Scientist: The target is a chalcone isomerase family protein from Endozoicomonas, possibly just one domain of it: MCSNTKFDYNSGFWDIYEAQLKTPSGHYDVVDKPVDTDLALLIDYRRKISKKRLLSATEEQWVHLGVSREDRKRWIQELSKIWKGVREGDRLVFVLSASGGRFFFGRQFLGSIDDLTLARAFMDIWLSERTAYPKLRKQLIGE

The starting binder is a nanobody, numbered sequentially along its chain: EVQLVESGGGLVQAGGSLRLSCVASGITLSYLGMAWYRQPPGNERDWVATIGDFGTYYADSVKGRFTVSRDNAKNTLYLQMNSLEPEDTATYYCWDLFNDIWGQGTLVTVSS

Here is the predicted structure of the unmutated complex.
């Protein structure tokens, strides 16, 4: 079904979360990357992280990926309407589909992103070949 | 709290058809991907089919013979199995993407 992967995001010396990527078959084809397929990213947090820090960390990753300032500003504002801070043991689920992105906190629906460009750009933080986390990407996609 | 209950299995001759059902409680299917897996006797579980928001996905071994669908009003996932072969003999499981949980399974036996 999917690869299970632990990931340490380190701002200083802290473990931050574990991540899993779920795909329809449990496999991810790196050569023929599926553009129109359902994906789910499950993030299990190991630390309390404020909403403000989650948003700023996301923007930092979009800067790394070359996302324009105009898009980042607009997209962070959209995420800010949906997200809340997390605590140790909280699970955030992001589902990417044809209709955009959906966020869940545990089983509780938090909100949706109808902008497919935003939804794909969020998933690209982990899945882009230019990700800041190449070891995590390899683990998530089963390499 | 979250439960998946499969039904519809049984004994069928090769070339026959069966329709499996998976009733979900504690979750709403409209936001989650659901899948069918099967475990042949003495073997590991194999992926069969997935239904998500984008569409349906099938293992090569069942394409054209099996159809996955869902009825959101009944909170039920279906697997229509046609042109059954002895190699389709297995316990069939419904799986929920969100919670990574399994049902108890329903046995399908295809006789030659």
């Amino acid at each position: 079904m999917c690869s299970n992967t632990k990931f340490d995001y380190n701002s200083g010396f802290w473990d931050i979360y574990e991540a899993q990527l779920k795909t329809p078959s449990g496999h991810y084809d790196v050569v023929d990357k599926p553009v129109d397929t359902d994906l789910a990213l499950l993030i299990d947090y190991r630390r309390k992280i404020s909403k403000k820090r989650l948003l700023s960390a996301t923007e930092e990753q979009w800067v790394h990926l070359g996302v324009s300032r105009e898009d980042r500003k607009r997209w962070i504002q959209e995420l800010s309407k949906i997200w809340k801070g997390v605590r140790e043991g909280d699970r955030l689920v992001f589902v990417l589909s044809a209709s955009g992105g959906r966020f869940f906190f545990g089983r509780q629906f938090l909100g949706s992103i109808d902008d497919l460009t935003l939804a794909r750009a969020f998933m690209d933080i982990w899945l882009s070949e230019r990700t800041a986390y190449p070891k995590l990407r390899k683990q998530l996609i089963g390499e | 709290e979250v439960q998946l209950v499969e039904s519809g299995g049984g004994l069928v001759q090769a070339g026959g058809s069966l329709r499996l059902s998976c009733v979900a409680s504690g979750i709403t299917l409209s936001y989650l991907g659901m899948a069918w897996y099967r475990q042949p006797p003495g073997n590991e579980r194999d992926w069969v089919a997935t239904i998500g928001d984008f569409g349906t996905y099938y293992a090569d071994s069942v394409k054209g013979r099996f159809t996955v669908s869902r009825d959101n009003a009944k909170n039920t996932l279906y697997l229509q199995m046609n042109s059954l072969e002895p190699e389709d003999t297995a316990t069939y499981y419904c799986w929920d993407l969100f919670n990574d949980i399994w049902g108890q399974g329903t046995l399908v036996t295809v006789s030659s």

How does it sit?

Colleague: These structures and binding outcomes all come from computation, with nothing measured. The binder covers several target strands and their neighboring loops. Its CDR2 surrounds the target's Asp38, with hydrogen bonds from Asp53, Phe54 and Tyr57. In CDR3, Leu97 rests on the target's Lys22 and Ala40, and Phe98 on its Val93 and Phe104. CDR1 sets Tyr31 against the target's Arg102, Phe104 and Phe109, while framework Trp47 meets the target loop at Pro24 and Ser25.

Scientist: What does G33A+D100E do?

Colleague: It gives a predicted gain. The binder's Asp100 only grazes the target's Lys22, whereas the longer Glu100 reaches it in a salt bridge. Binder position 33 has no steady contact either way. The binder's Asp53 also trades its salt bridge with Arg102 for hydrogen bonds to the target backbone at Ala98 and Ser99. Glutamate's reach is a plausible explanation, though neither replacement is isolated. This mutant becomes the parent sequence.

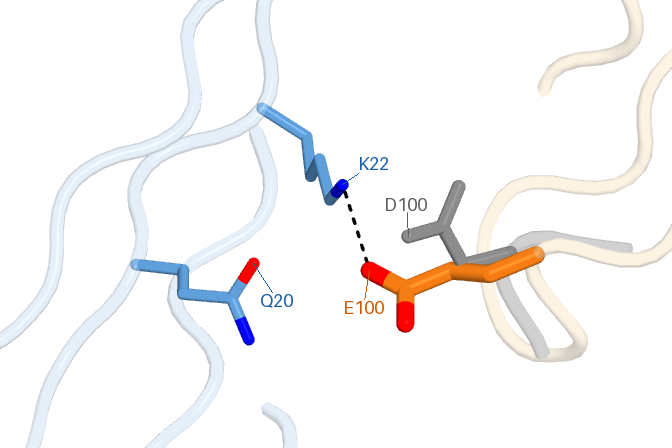
D100E is shown with the target's Gln20 and Lys22, with the old side chain gray, the new one orange and target residues blue. These views use one predicted model apiece and draw its polar contacts as dashes; the text counts only contacts that most of the models share.

Scientist: And D53S+F98Y?

Colleague: That is a predicted loss. The binder's Ser53 bonds to the target's Asp38 and Ala98 but gives up aspartate's hydrogen bonds to Ser97 and Ser99. Tyr98 lies on the target's Val93, Val95 and Phe104 just as phenylalanine does, and its hydroxyl finds no partner. Either change could be costly in this pose, and the parent sequence stays.

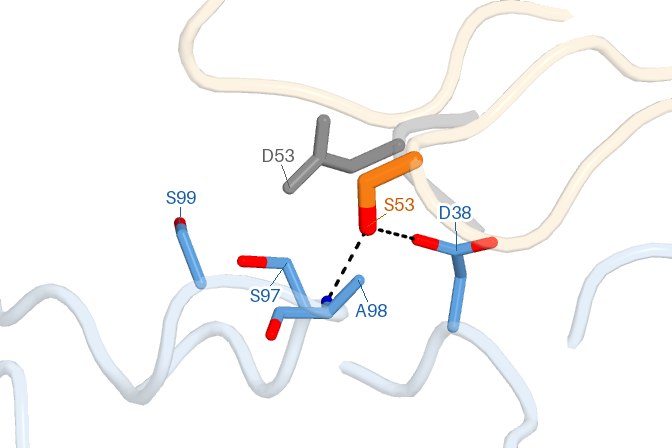
D53S is shown with the target's Asp38, Ser97, Ala98 and Ser99.

Scientist: How about D53R+L97F?

Colleague: The predicted loss is large, and the binder cannot be placed reliably. Arginine may be too long for the spot between the target's Asp38 and Ser97, and phenylalanine may crowd its Lys22 and Ala40. Without a pose, both are guesses.

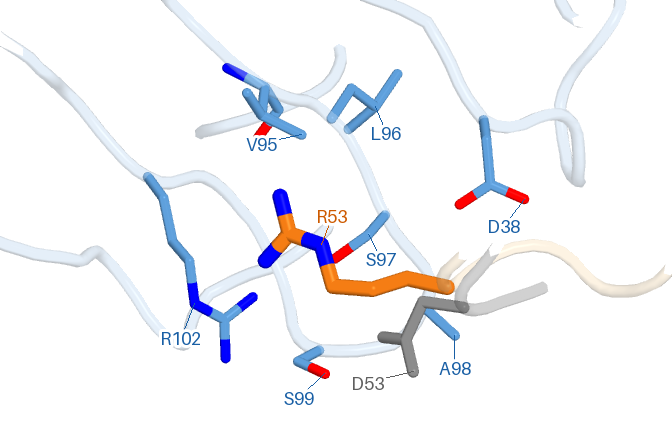
D53R, overlaid on the parent sequence's pose, is shown with the target's Asp38, Ser97, Ser99 and Arg102.

Scientist: What happens with Y31T+F54A+F98S?

Colleague: A large predicted loss follows. The binder's Thr31 only brushes the target's Arg102, where tyrosine makes firm contact. Ala54 keeps its backbone bond to the target's Asp38, but its packing shrinks to Thr37. Ser98 hardly reaches the target's valines. Stripping out these aromatic rings probably leaves too little surface buried, though their shares cannot be separated.

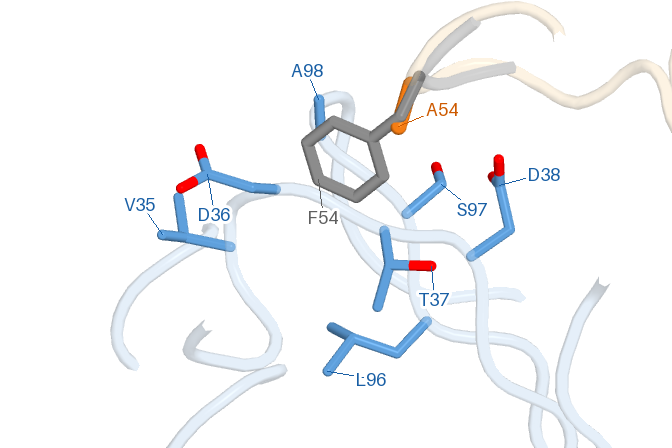
F54A is shown with the target's Asp36, Thr37, Asp38, Ser97 and Ala98.

Scientist: What about F54Y+Y57L?

Colleague: This mutant shows a predicted loss. The binder's Tyr54 repeats phenylalanine's contacts. Leu57 lies against the target's Pro24 and Ser25 but has no hydroxyl to bond with Asp38. The pose shifts, taking the binder's Trp47 off that loop and bringing its Asp53 near the target's like-charged Asp38.

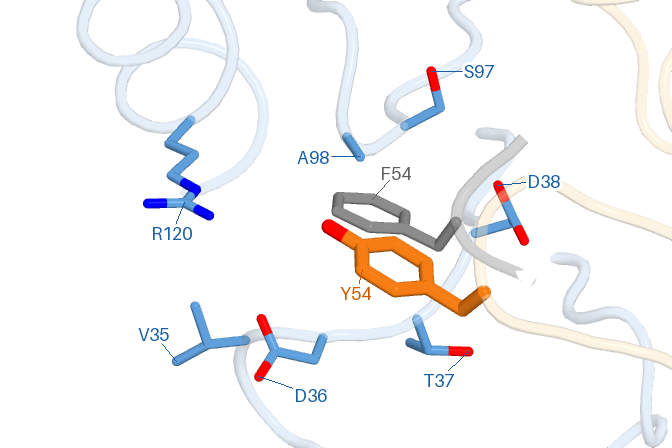
F54Y is shown with the target's Asp36, Thr37, Asp38, Ser97 and Ala98.

Scientist: And A33S+D53L+E100D?

Colleague: It brings a large predicted loss, with no dependable pose. The binder's Leu53 cannot supply side-chain hydrogen bonds to the target's serines, and shortening Glu100 probably weakens the link to the target's Lys22. Ser33's part is unclear.

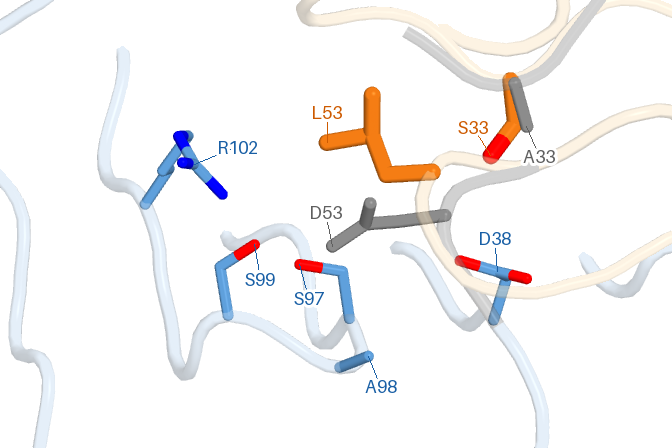
D53L and A33S, overlaid on the parent sequence's pose, are shown with the target's Asp38, Ser97, Ala98, Ser99 and Arg102.

Scientist: What does G52P do?

Colleague: On its own it causes a large predicted loss, leaving the docking uncertain. The binder's Gly52 only skims the target's Asp38, but it directly precedes residues whose backbone bonds to that aspartate. Proline adds bulk and restricts the backbone, so it may distort this stretch of CDR2.

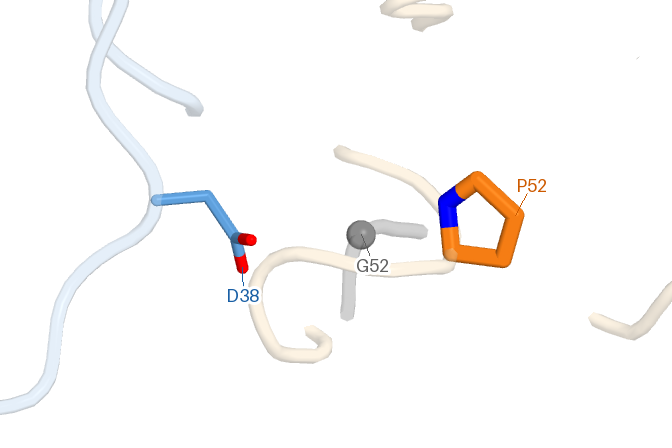
G52P, overlaid on the parent sequence's pose, is shown with the target's Asp38.

Scientist: How does F54Y+N99K fare?

Colleague: The result is a predicted loss. The binder's Tyr54 again adds no contact. Its Asn99 hydrogen-bonds to the target's Arg107, while Lys99 merely lies against it. Putting a positive charge beside arginine is a likely cost, although the tyrosine may contribute.

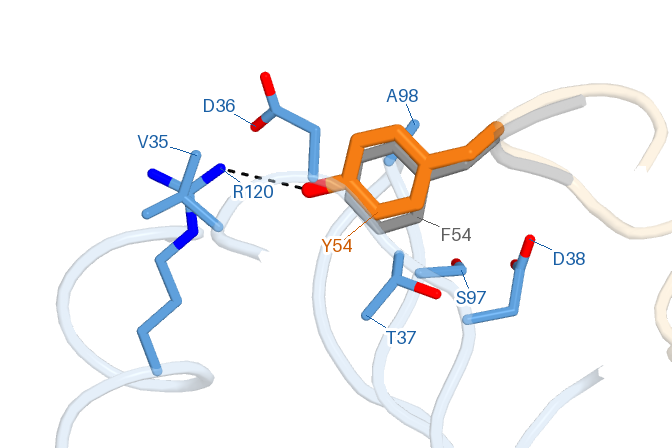
F54Y is shown with the target's Asp36, Thr37, Asp38, Ser97 and Ala98.

Scientist: And Y57L alone?

Colleague: It is enough for a predicted loss. The binder's Tyr57 rests on the target's Pro24 and bonds to both the side chain and backbone of Asp38. Leucine loses those bonds and only grazes Pro24 and Ser25. The pose shifts, and the binder's Asp53 loses its bonds to the target backbone at Ala98 and Ser99. Tyrosine seems to suit this spot by combining a flat ring with a polar tip.

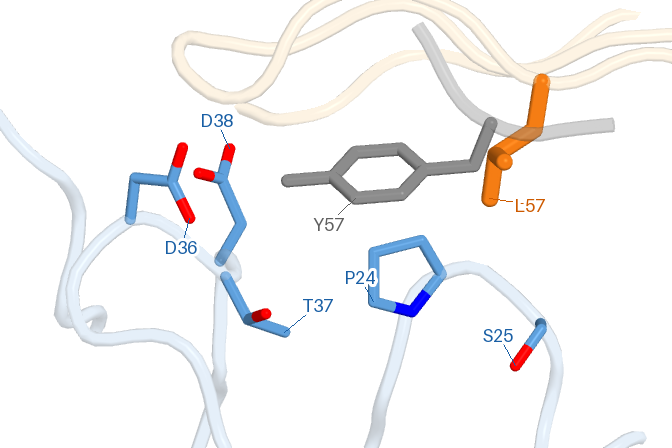
Y57L is shown with the target's Pro24, Ser25, Thr37 and Asp38.

Scientist: What about F54M+Y57G?

Colleague: Here the predicted loss is large, and no trustworthy complex emerges. The binder loses both rings that flank the target's Asp38. Flexible methionine may be a poor stand-in for Phe54, and glycine offers none of Tyr57's side-chain contacts.

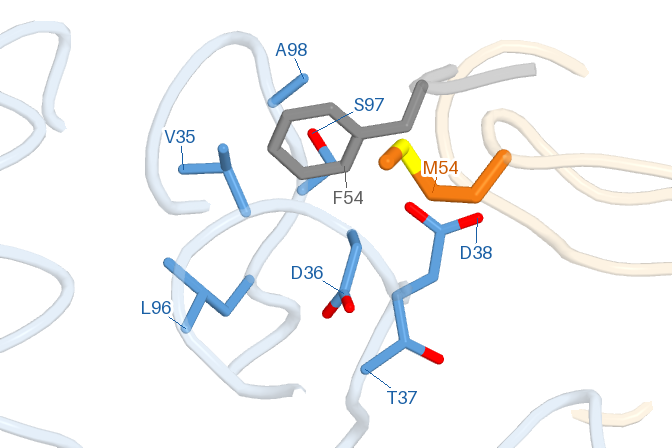
F54M is shown with the target's Asp36, Thr37, Asp38, Ser97 and Ala98.

Scientist: And G52H+Y57F+W95F?

Colleague: A large predicted loss results, with the binder's placement unresolved. Its His52 brings bulk close to the target's Asp38, Phe57 lacks the bonding hydroxyl, and Phe95 shrinks the ring that meets the target's Met1. Crowding at position 52 would fit the proline result, but this mutant cannot establish it.

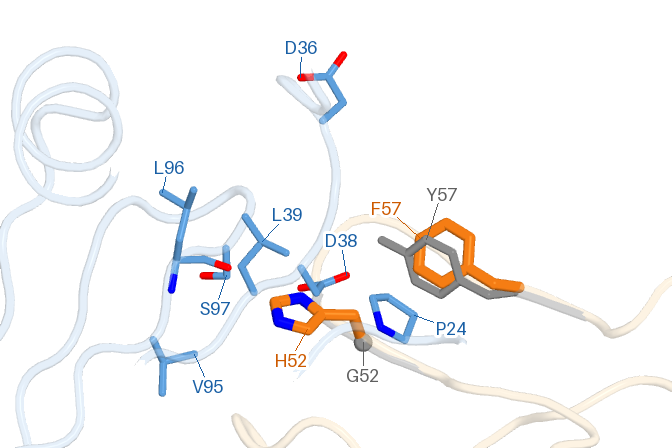
Y57F and G52H, overlaid on the parent sequence's pose, are shown with the target's Pro24, Asp38, Leu39 and Val95.

Scientist: What comes of Y31R+A33K+Y57H?

Colleague: It is a large predicted loss without a credible pose. The binder's Arg31 would put positive charge by the target's Arg102, Lys33 needs much more room than alanine, and His57 is shorter than the tyrosine that reaches the target's Asp38. Any of these could matter.

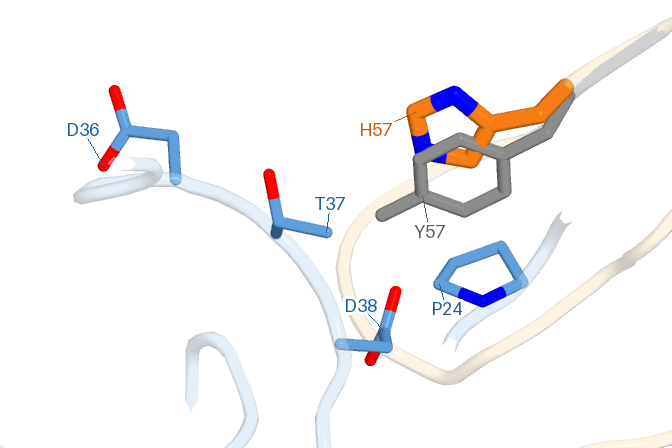
Y57H, overlaid on the parent sequence's pose, is shown with the target's Pro24, Asp36, Thr37 and Asp38.

Scientist: How does D53S+F98Y+N99L turn out?

Colleague: This gives a predicted gain and becomes the parent sequence. The pose shifts. The binder's Leu99 gives up asparagine's bond to Arg107 and covers the target's hydrophobic Val93 and Phe104, previously occupied by Phe98. Tyr98 now lies against the target's Lys22, Leu39, Ala40 and Val95, hydrogen-bonding to Asp38 and the Leu39 backbone. Ser53 stays against Asp38. The binder's Leu97 and Glu100 gain backbone bonds to Lys22 and Arg107 respectively, while its Trp47 leaves Pro24 and Ser25.

D53S+F98Y by itself is a predicted loss, so N99L makes the difference in this background. Leucine plausibly takes over the hydrophobic patch and frees tyrosine to use its hydroxyl.

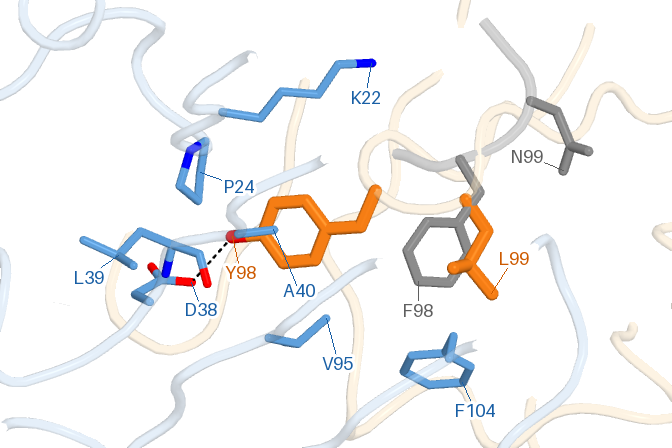
F98Y and N99L are shown with the target's Lys22, Asp38, Leu39, Ala40, Val95 and Phe104.

Scientist: What does L29I do?

Colleague: It earns a predicted gain and joins the parent sequence. Neither side chain at this CDR1 position touches the target steadily, so the contacts offer no explanation. Isoleucine's branching might alter how the loop settles.

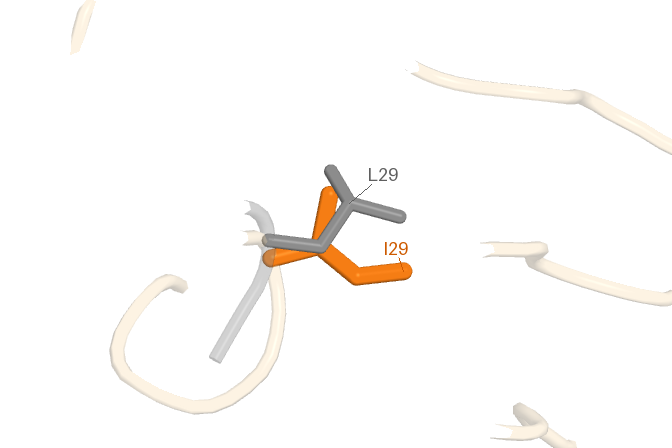
L29I is shown, with no target residue near enough to be drawn.

Scientist: And Y31S?

Colleague: That replacement brings a large predicted loss. The binder's Ser31 makes a backbone hydrogen bond to the target's Arg102, but the ring's packing is gone. The binder also loses contacts from Ala33 to Pro24 and from Tyr57 to Ser25, and new bonds from its Thr50 and Ser53 do not compensate. A broad aromatic face seems more useful against this arginine than an added hydrogen bond.

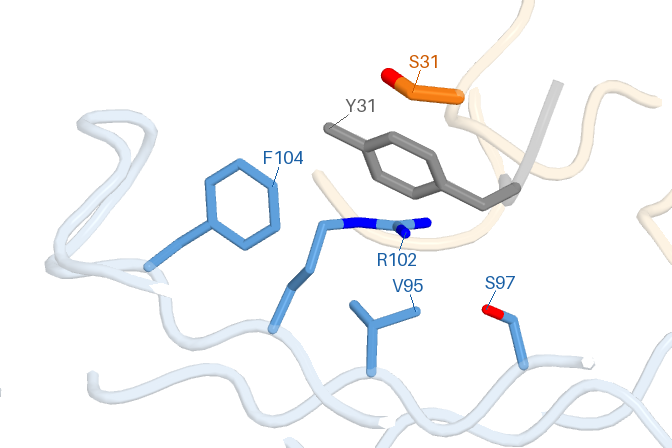
Y31S is shown with the target's Val95, Ser97, Arg102 and Phe104.

Scientist: What about S30G?

Colleague: The outcome is a predicted loss. Binder position 30 has no steady target contact before or after, so the cause is unclear. Glycine may loosen the loop next to Tyr31.

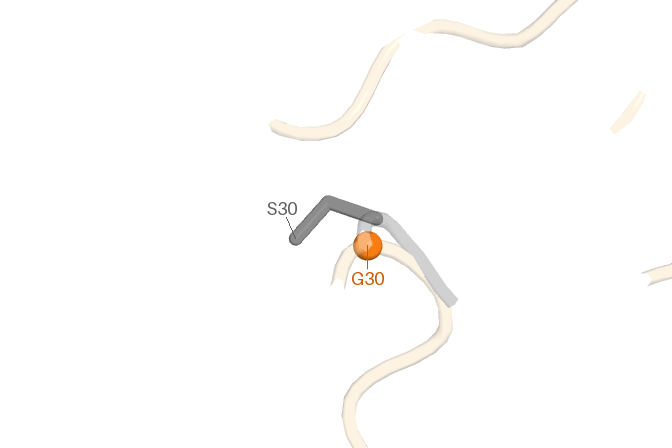
S30G is shown, with no target residue near enough to be drawn.

Scientist: And T28I+G55R+L97I?

Colleague: Predicted binding is essentially unchanged, so the parent sequence stays. Binder positions 28 and 55 make no steady target contact in either form. Ile97 keeps leucine's packing and backbone bond with the target's Lys22, though it loses touch with Cys2.

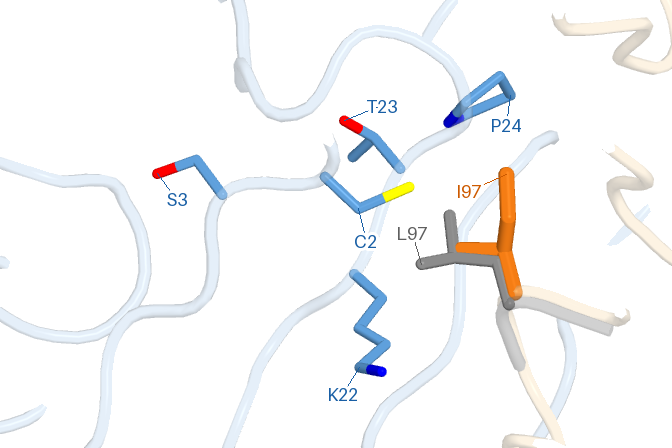
L97I is shown with the target's Cys2, Lys22, Thr23 and Pro24.

Scientist: Which design comes out best overall?

Colleague: The one carrying L29I+G33A+D53S+F98Y+N99L+D100E, which has a confidently modelled interface and a large predicted gain over the start. Its sequence is: EVQLVESGGGLVQAGGSLRLSCVASGITISYLAMAWYRQPPGNERDWVATIGSFGTYYADSVKGRFTVSRDNAKNTLYLQMNSLEPEDTATYYCWDLYLEIWGQGTLVTVSS

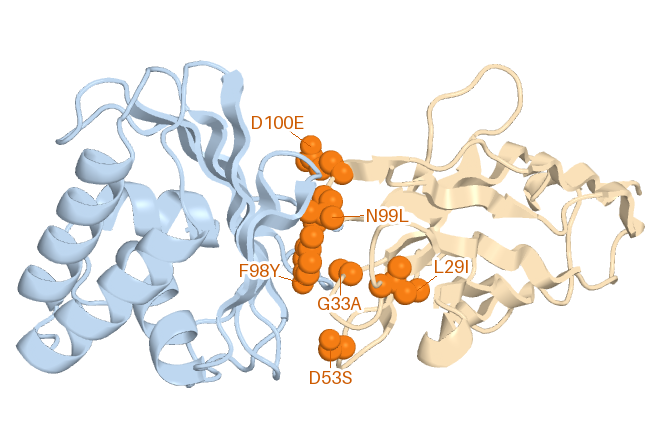
The whole final complex is shown with the target pale blue, the binder pale orange and side chains that differ from the start as orange spheres.

Scientist: So what does this target want from a binder?

Colleague: The predictions favor a CDR3 that combines hydrophobic cover with well-placed polar groups. That means an aliphatic residue at 97 against the target's Lys22, Tyr98 bonding to its Asp38 and Leu39, and Leu99 over its Val93 and Phe104. Glu100 supplies a long acidic side chain, which in the final pose forms salt bridges with the target's Lys22 and Arg91.

Elsewhere on the binder, they favor Tyr31 against the target's Arg102, Phe54 against Asp38 and Tyr57 against Pro24, with Gly52 and a small polar residue at 53. Serine there is favored only in company with Tyr98 and Leu99. Ile29 and Ser30 are preferred despite making no steady contact.

They disfavor shrinking the aromatic residues at 31 and 57 or putting proline at 52. Less certainly, since these replacements come in combinations, they also disfavor bulk at 52 or 53, losing the ring at 54, and positive charge facing the target's arginines.